Point mutations in a minibinder against acetylacetone-cleaving enzyme

A tryptophan on a helix near the C terminus marks the site studied on the target, acetylacetone-cleaving enzyme from Pseudomonadota. The site also takes in the N-terminal tail and several loops and strands. The binder was a 67-residue protein with two helices, and each variant was compared with the parent, meaning the best design up to that point. All structures and outcomes reported here were computed, and remain predictions that no measurement has verified.

Target sequence: MNQIQKPQDAYVQVDQVEWQDFPAQFHTGGVKWKLLHVSPEFGIWTVMFYCPNGSILLPHIHHGPAEGYVFDGILELRGGPENGGALCIKHGFLYEATGAEHEETKMLADTTFILQMVGPITWKTADGKDVNQTWSTAQDLWEQQTAA

Starting binder sequence: DDEYFYFESFRSAAINLAAYILLAAWLAENGLLDSPEARRKARRQLRVYRNIVRDDRRRYIDYLRRR

Modelled complex:
């Protein structure tokens, strides 16, 4: 049973939200996530990630824009500067354009960042299948993981 | 509530598809879809948006039949 309700203001103290395991099909290395908010009005969803040093987010495509901010750590985006990407570190802002396609995103330190996404993303999972995520599939997963 | 969840999942998918169609039209008008690679990428994205709308519509209709 989904607890999503009609649009209303929401105020979230993120350190009071418990980390959940990010699905193993999307990463290696013990990544945790928090779904902070969904805005169904325009298909927007906001996720916070904790990524241990050496963890990897598997390849994915953002079909709408995404924006993020790094609270601490080091993200190696698109293989780093030598491969046309970047190192995004503490207080770094990142923007993923519509249609942005990523190779693996590797963590070079224990990293905490937030990402707001519009529309779906597609993961290229390790077993060779594409998996789509939206605000509603993220909400379903979050509710399954946090059900008592 | 469940009806709100299923309806909004379908509705927001339709909104995102519509926004993408408008973006693709703007890209084409400005010559940014002239290469085969650009067109292939746009078709792939359009397919993802359409598939999500189809699936979310089915889920919403299935919900209406159950209630």
């Amino acid at each position: 049973m989904n607890q999503i309700q009609k649009p209303q203001d929401a105020y979230v103290q993120v350190d009071q939200v418990e980390w959940q395991d990010f699905p193993a099909q999307f990463h290696t290395g013990g990544v945790k996530w928090k779904l902070l908010h969904v805005s169904p009005e325009f298909g927007i969803w906001t996720v916070m990630f904790y990524c241990p040093n050496g963890s990897i987010l598997l390849p994915h495509i953002h079909h709408g824009p995404a924006e993020g901010y790094v609270f601490d750590g080091i993200l190696e985006l698109r293989g780093g500067p030598e491969n046309g990407g970047a190192l995004c570190i503490k207080h770094g802002f990142l923007y993923e354009a519509t249609g942005a396609e990523h190779e693996e995103t590797k963590m070079l330190a224990d990293t905490t960042f937030i990402l707001q996404m519009v529309g779906p993303i597609t993961w290229k999972t390790a077993d060779g299948k594409d998996v789509n995520q939206t605000w509603s599939t993220a909400q379903d997963l979050w509710e399954q993981q946090t059900a008592a | 509530d469940d009806e709100y969840f299923y309806f909004e999942s379908f509705r927001s998918a339709a909104i995102n598809l519509a926004a993408y169609i408008l973006l693709a039209a703007w890209l084409a008008e400005n010559g940014l879809l002239d290469s085969p690679e650009a067109r292939r990428k746009a078709r792939r994205q359009l397919r993802v948006y359409r598939n999500i709308v189809r699936d979310d519509r089915r889920r919403y209709i299935d919900y209406l039949r159950r209630r």

1. With Gln45Tyr in place, the binder appeared to underperform the starting design in predicted binding. The mutation replaced a flexible amide in the binder's second helix with a large aromatic ring. Neither design could be placed reliably on the target, so no particular contact explained the decline. The starting design remained the parent.

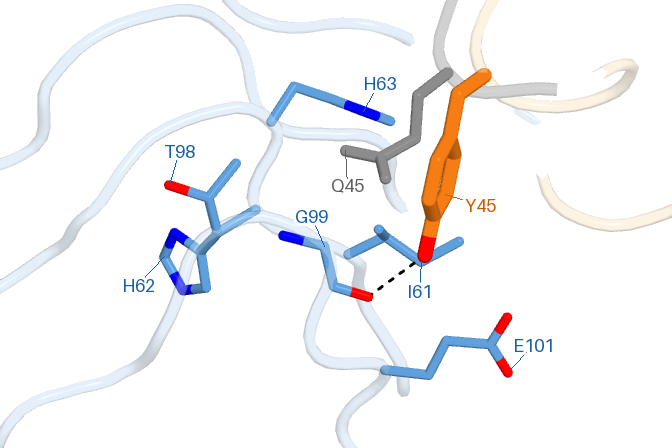
The Gln45Tyr site, with the old side chain in gray, the new one in orange and target residues, including Ile61, His63, Thr98 and Glu101, in blue. Only one of the repeated predictions is pictured each time, with dashes for its possible hydrogen bonds; a bond that most other predictions lack is treated as absent in the text.

2. The binder with Lys41Leu was expected to bind the target less avidly than the parent. Leucine removed a positive charge from the second helix and left a hydrophobic side chain unable to form salt bridges. The binding geometry was uncertain both before and after, which left the cause open, and the mutation was not kept.

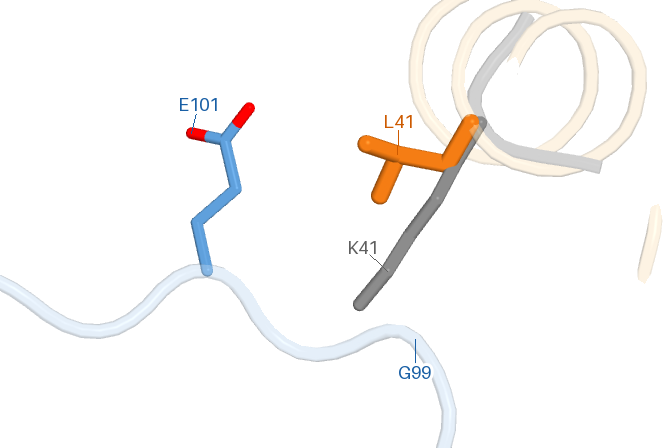
Binder mutation Lys41Leu, shown with target Gly99 and Glu101.

3. The model indicated that Tyr4Asp weakened the interface with the target. Near the start of the binder's first helix, a broad aromatic side chain gave way to a short carboxylate, directly after three other acidic residues. Lost nonpolar surface or added charge could have mattered, but neither complex was defined well enough to tell. Tyrosine was retained.

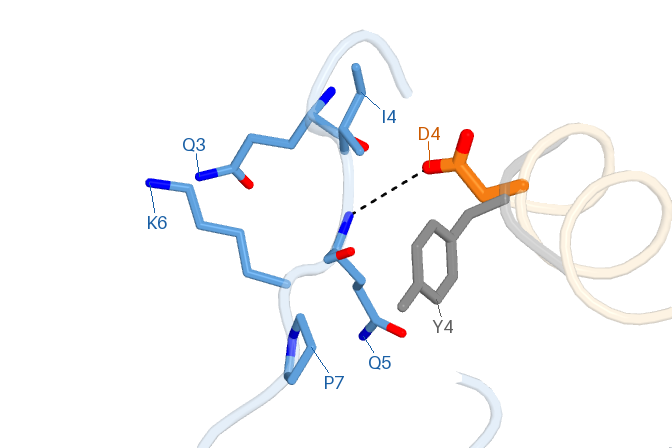
Binder mutation Tyr4Asp, shown with the target segment from Gln3 to Pro7.

4. With Lys41Ser in place, the binder fell below the parent in predicted binding, again without a dependable placement on the target. Since small, polar serine and hydrophobic leucine both fared worse at this second-helix position, the charge or reach of lysine was probably useful. The parent was unchanged.

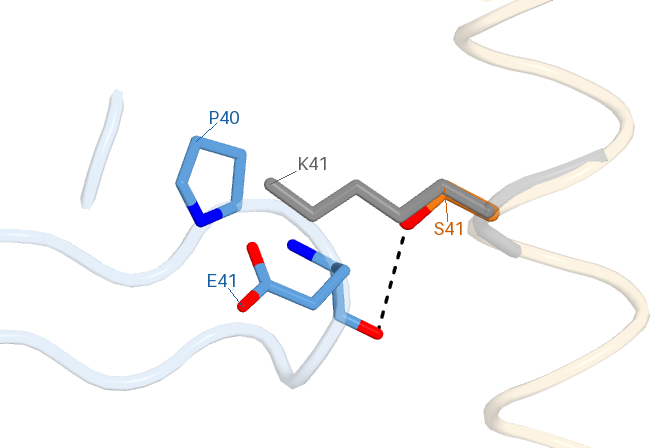
Lys41Ser, with the old binder laid onto the new pose and target Pro40 and Glu41 drawn.

5. The binder with Gln45Thr was expected to bind more avidly than the parent. Whereas the glutamine design had no well-defined position on the target, Thr45 in the second helix both hydrogen-bonded to target His63 and rested against it. Threonine holds a hydroxyl and a methyl group close to the backbone, and this compact pairing may have suited the histidine better than the longer glutamine or tyrosine. The variant became the parent.

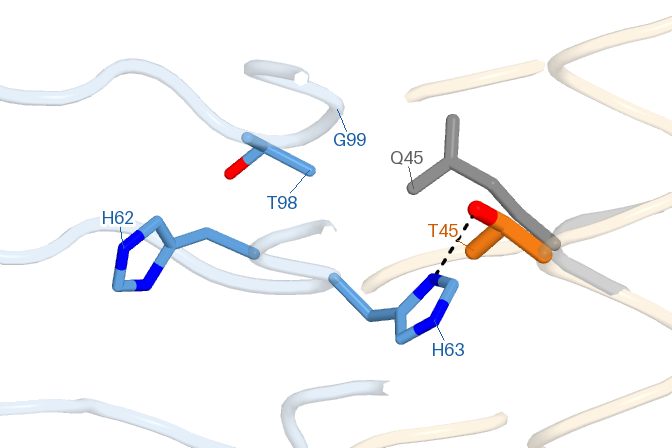
Binder mutation Gln45Thr, shown with target His62, His63, Thr98 and Gly99.

6. According to the model, Glu8Ser strengthened the interface. The glutamate, in the first helix, had lain against target Pro40 and Trp135, while serine touched only Trp135. Binder Arg11 also lost its hydrogen bond to the backbone of target Pro40, so the contacts alone did not explain the gain. One possibility was that a small, neutral residue avoided the cost of partly burying a carboxylate against nonpolar rings. The mutation was carried forward with Gln45Thr.

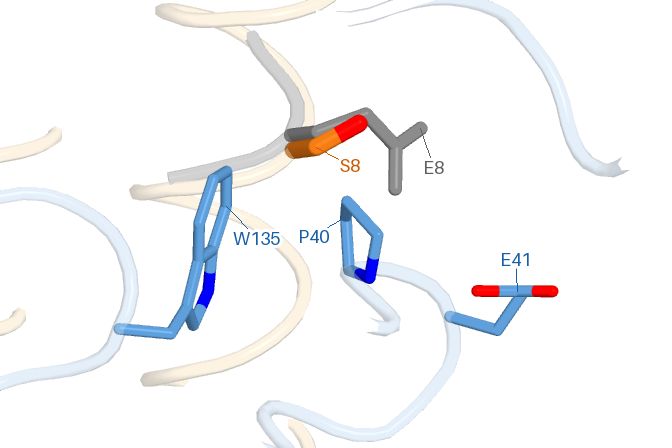
Binder mutation Glu8Ser, shown with target Pro40, Glu41 and Trp135.

7. With Tyr20Gly in place, the binder was predicted to underperform the parent by a wide margin. The tyrosine had leaned from the first helix onto Thr98 in a target loop, and without it the binder could no longer be positioned with confidence. Glycine offers no side chain for packing and tends to destabilize helices, and either effect could have contributed. Tyrosine was kept.

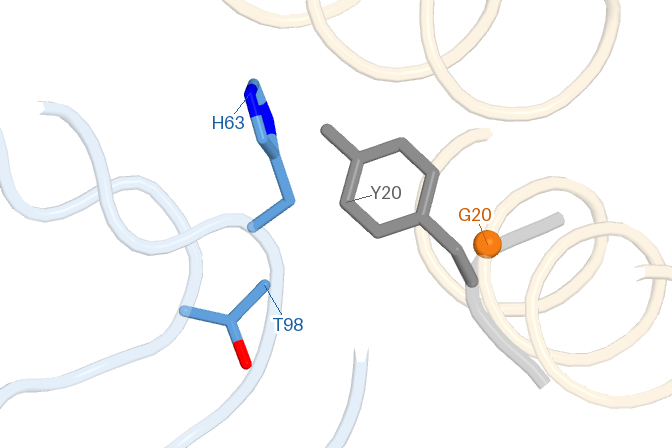
Binder mutation Tyr20Gly, shown with target His63 and Thr98.

8. The binder with Tyr49Leu was expected to bind far less avidly than the parent. From the second helix, the tyrosine had contacted target His63 and Pro120 and formed a hydrogen bond to the His63 backbone. Leucine preserved only the contact with Pro120. Hydrophobicity alone thus seemed insufficient at a position where the ring and hydroxyl had bridged two target loops, and the variant was dropped.

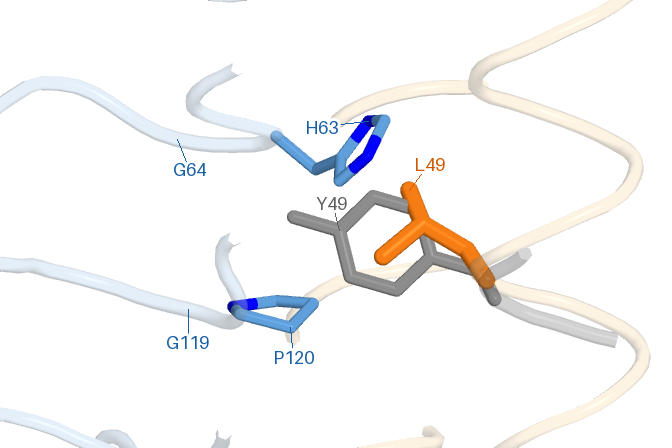
Binder mutation Tyr49Leu, shown with target His63, Gly64, Gly119 and Pro120.

9. The model indicated that Ile52Tyr greatly weakened the interface. The isoleucine, one turn further along the second helix, had fitted against target Pro120, Asn132 and Thr134, whereas the tyrosine variant had no reliable binding geometry. A long, rigid ring was probably too large for a surface that accommodated a compact branched side chain. Isoleucine stayed.

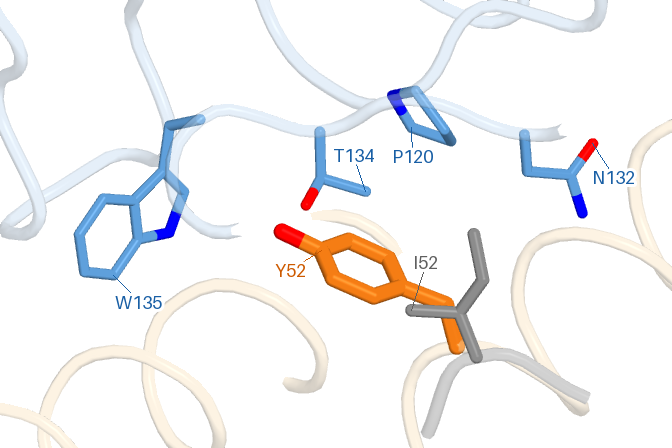
Binder mutation Ile52Tyr, shown with target Pro120, Asn132, Thr134 and Trp135.

10. With Ser12Val in place, predicted binding fell far below that of the parent. This first-helix serine had hydrogen-bonded to target Trp135, and valine instead made nonpolar contact with Trp135 and Pro40. Elsewhere, binder Arg11 regained its hydrogen bond to the target Pro40 backbone, and binder Arg59 formed a salt bridge with target Asp140. These additions apparently did not offset the missing hydroxyl or the extra bulk, and the mutation was rejected.

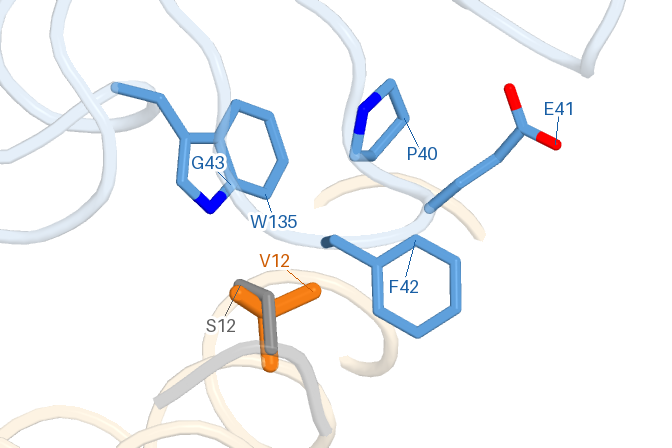
Binder mutation Ser12Val, shown with target Trp135 and the segment from Pro40 to Gly43.

11. The binder with Ser8Arg was expected to bind much less avidly than the parent. Serine had sat against target Trp135, but with arginine the arrangement of the complex became uncertain. Glutamate and arginine carry opposite charges and both were inferior to serine, which suggested that this first-helix position disfavored long, charged side chains of either sign. Serine was retained.

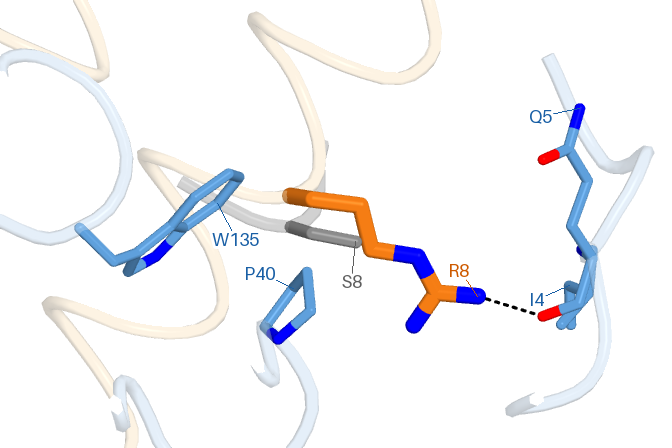
Binder mutation Ser8Arg, shown with target Ile4, Gln5, Pro40 and Trp135.

12. In the model, Leu27Arg strengthened the interface with the target. The leucine, toward the far end of the first helix, had made no consistent contact, whereas arginine formed a hydrogen bond to the backbone of target Thr98. Its length and terminal hydrogen-bond donors probably let it engage a loop that leucine could not. This variant became the parent, with both earlier mutations retained.

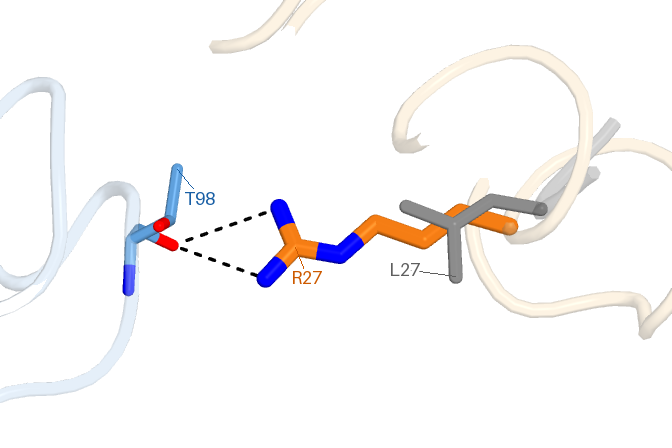
Binder mutation Leu27Arg, shown with target Thr98.

13. With Phe5Ile in place, the binder was predicted to fall well short of the parent. Early in the first helix, the phenylalanine had joined Asn2 and Ile4 of the target's tail to Trp135, Ser136, Gln139 and Asp140 of the target's helix. Isoleucine only grazed Trp135. Binder Asp1 also lost its backbone hydrogen bonds with target Asn2 and Ile4, and binder Asp2 lost its bond to the Asn2 backbone. The ring may therefore have helped hold the tail against the binder's N terminus. The parent stood.

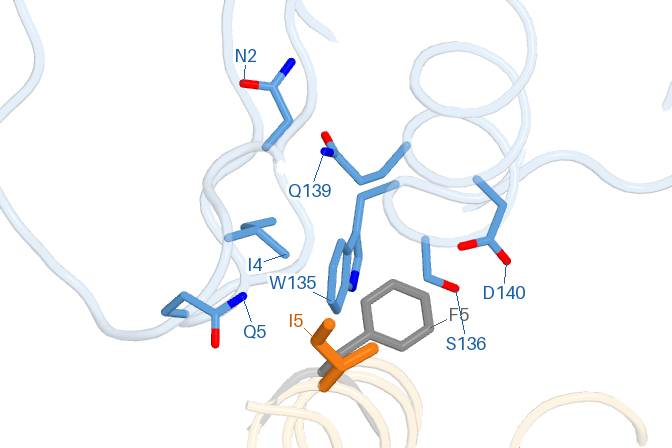
Binder mutation Phe5Ile, shown with target residues including Asn2, Ile4, Trp135, Ser136, Gln139 and Asp140.

14. The binder with Phe5Ala was expected to bind far less avidly than the parent. Alanine still touched target Ile4 but gave up the phenylalanine's other contacts, and the backbone hydrogen bond between binder Asp1 and target Asn2 disappeared. A new contact between binder Ile15 and target Phe42 did not compensate. A methyl group was presumably too small to span the target's tail and helix, and the variant was discarded.

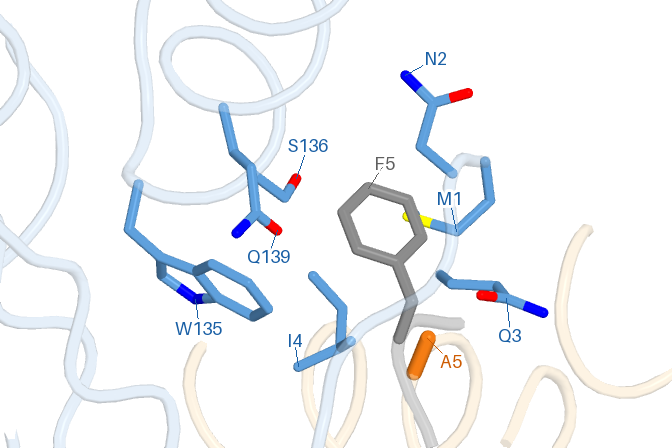
Binder mutation Phe5Ala, shown with target Met1 to Ile4, Trp135, Ser136 and Gln139.

15. The model indicated that Phe5Ser severely weakened the interface. Serine made only marginal contact with target Trp135, and the hydrogen bonds from binder Asp1 and Asp2 to the target's tail were lost, as with isoleucine. Branched, small and polar replacements had all fared much worse, pointing to a need for the size and flat face of the ring. Phenylalanine was kept.

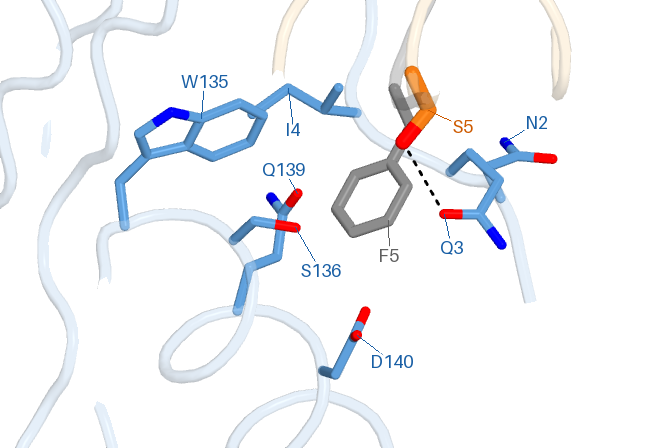
Binder mutation Phe5Ser, shown with target Asn2 to Ile4, Trp135, Ser136, Gln139 and Asp140.

16. With Ser12Asn in place, the binder appeared far inferior to the parent in predicted binding. Serine had hydrogen-bonded to target Trp135, whereas the asparagine variant could not be placed reliably. Asparagine can also form hydrogen bonds, so polarity alone seemed insufficient. Together with the valine result, this suggested that there was room only for a very small side chain. The parent was retained.

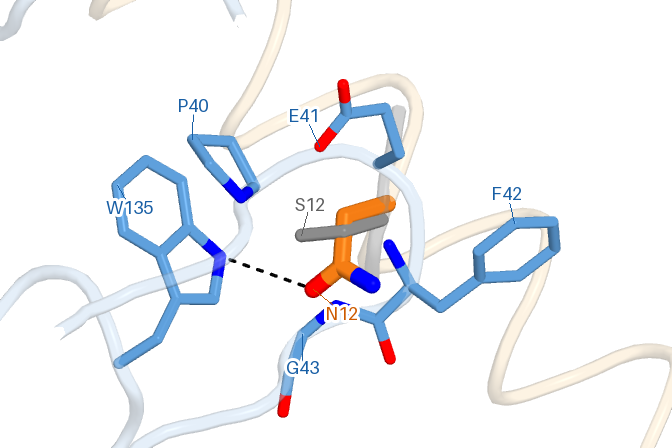
Binder mutation Ser12Asn, shown with target Pro40, Glu41, Phe42, Gly43 and Trp135.

The best design overall was variant 12, which carried Glu8Ser/Leu27Arg/Gln45Thr. Its predicted binding was far better than that of the starting design, and its interface was modelled with confidence.

Final binder sequence: DDEYFYFSSFRSAAINLAAYILLAAWRAENGLLDSPEARRKARRTLRVYRNIVRDDRRRYIDYLRRR

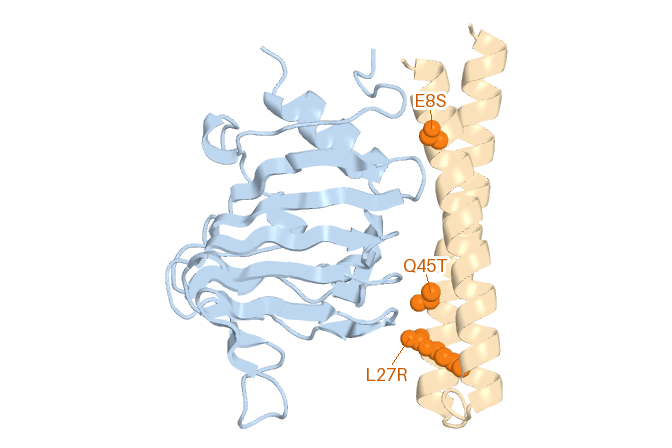
The whole final complex, with the target in pale blue, the binder in pale orange and the side chains changed by Glu8Ser/Leu27Arg/Gln45Thr as orange spheres.

Around target Trp135, the predictions favored an aromatic ring followed by small side chains on the binder's first helix. Phenylalanine at position 5 linked the target's tail and helix, while serines at 8 and 12 met the tryptophan, the latter through a hydrogen bond. Binder Tyr4 lay along target Ile4 to Pro7 and against Pro40 in the final complex, which may explain why aspartate served less well. At target Thr98, the preferred residues were tyrosine at binder position 20 for packing and arginine at 27 to reach the backbone. Binder Ser9, Arg11 and Asn16 hydrogen-bonded to target Ser136 and the backbones of Glu41 and Phe42, respectively, but were never varied.

On the second helix, the predictions favored a compact, hydroxyl-bearing threonine at 45 against target His63, tyrosine at 49 bridging target His63 and Pro120, and isoleucine at 52 against target Pro120 and Thr134. Lysine was preferred at 41, plausibly because it formed a salt bridge with target Glu101 in the final complex, as did binder Arg44. The changes to avoid, on these predictions, were removing the rings at binder positions 4, 5, 20 or 49, neutralizing 41, placing long charged residues at 8, enlarging 12, and introducing a bulky ring at 45 or 52.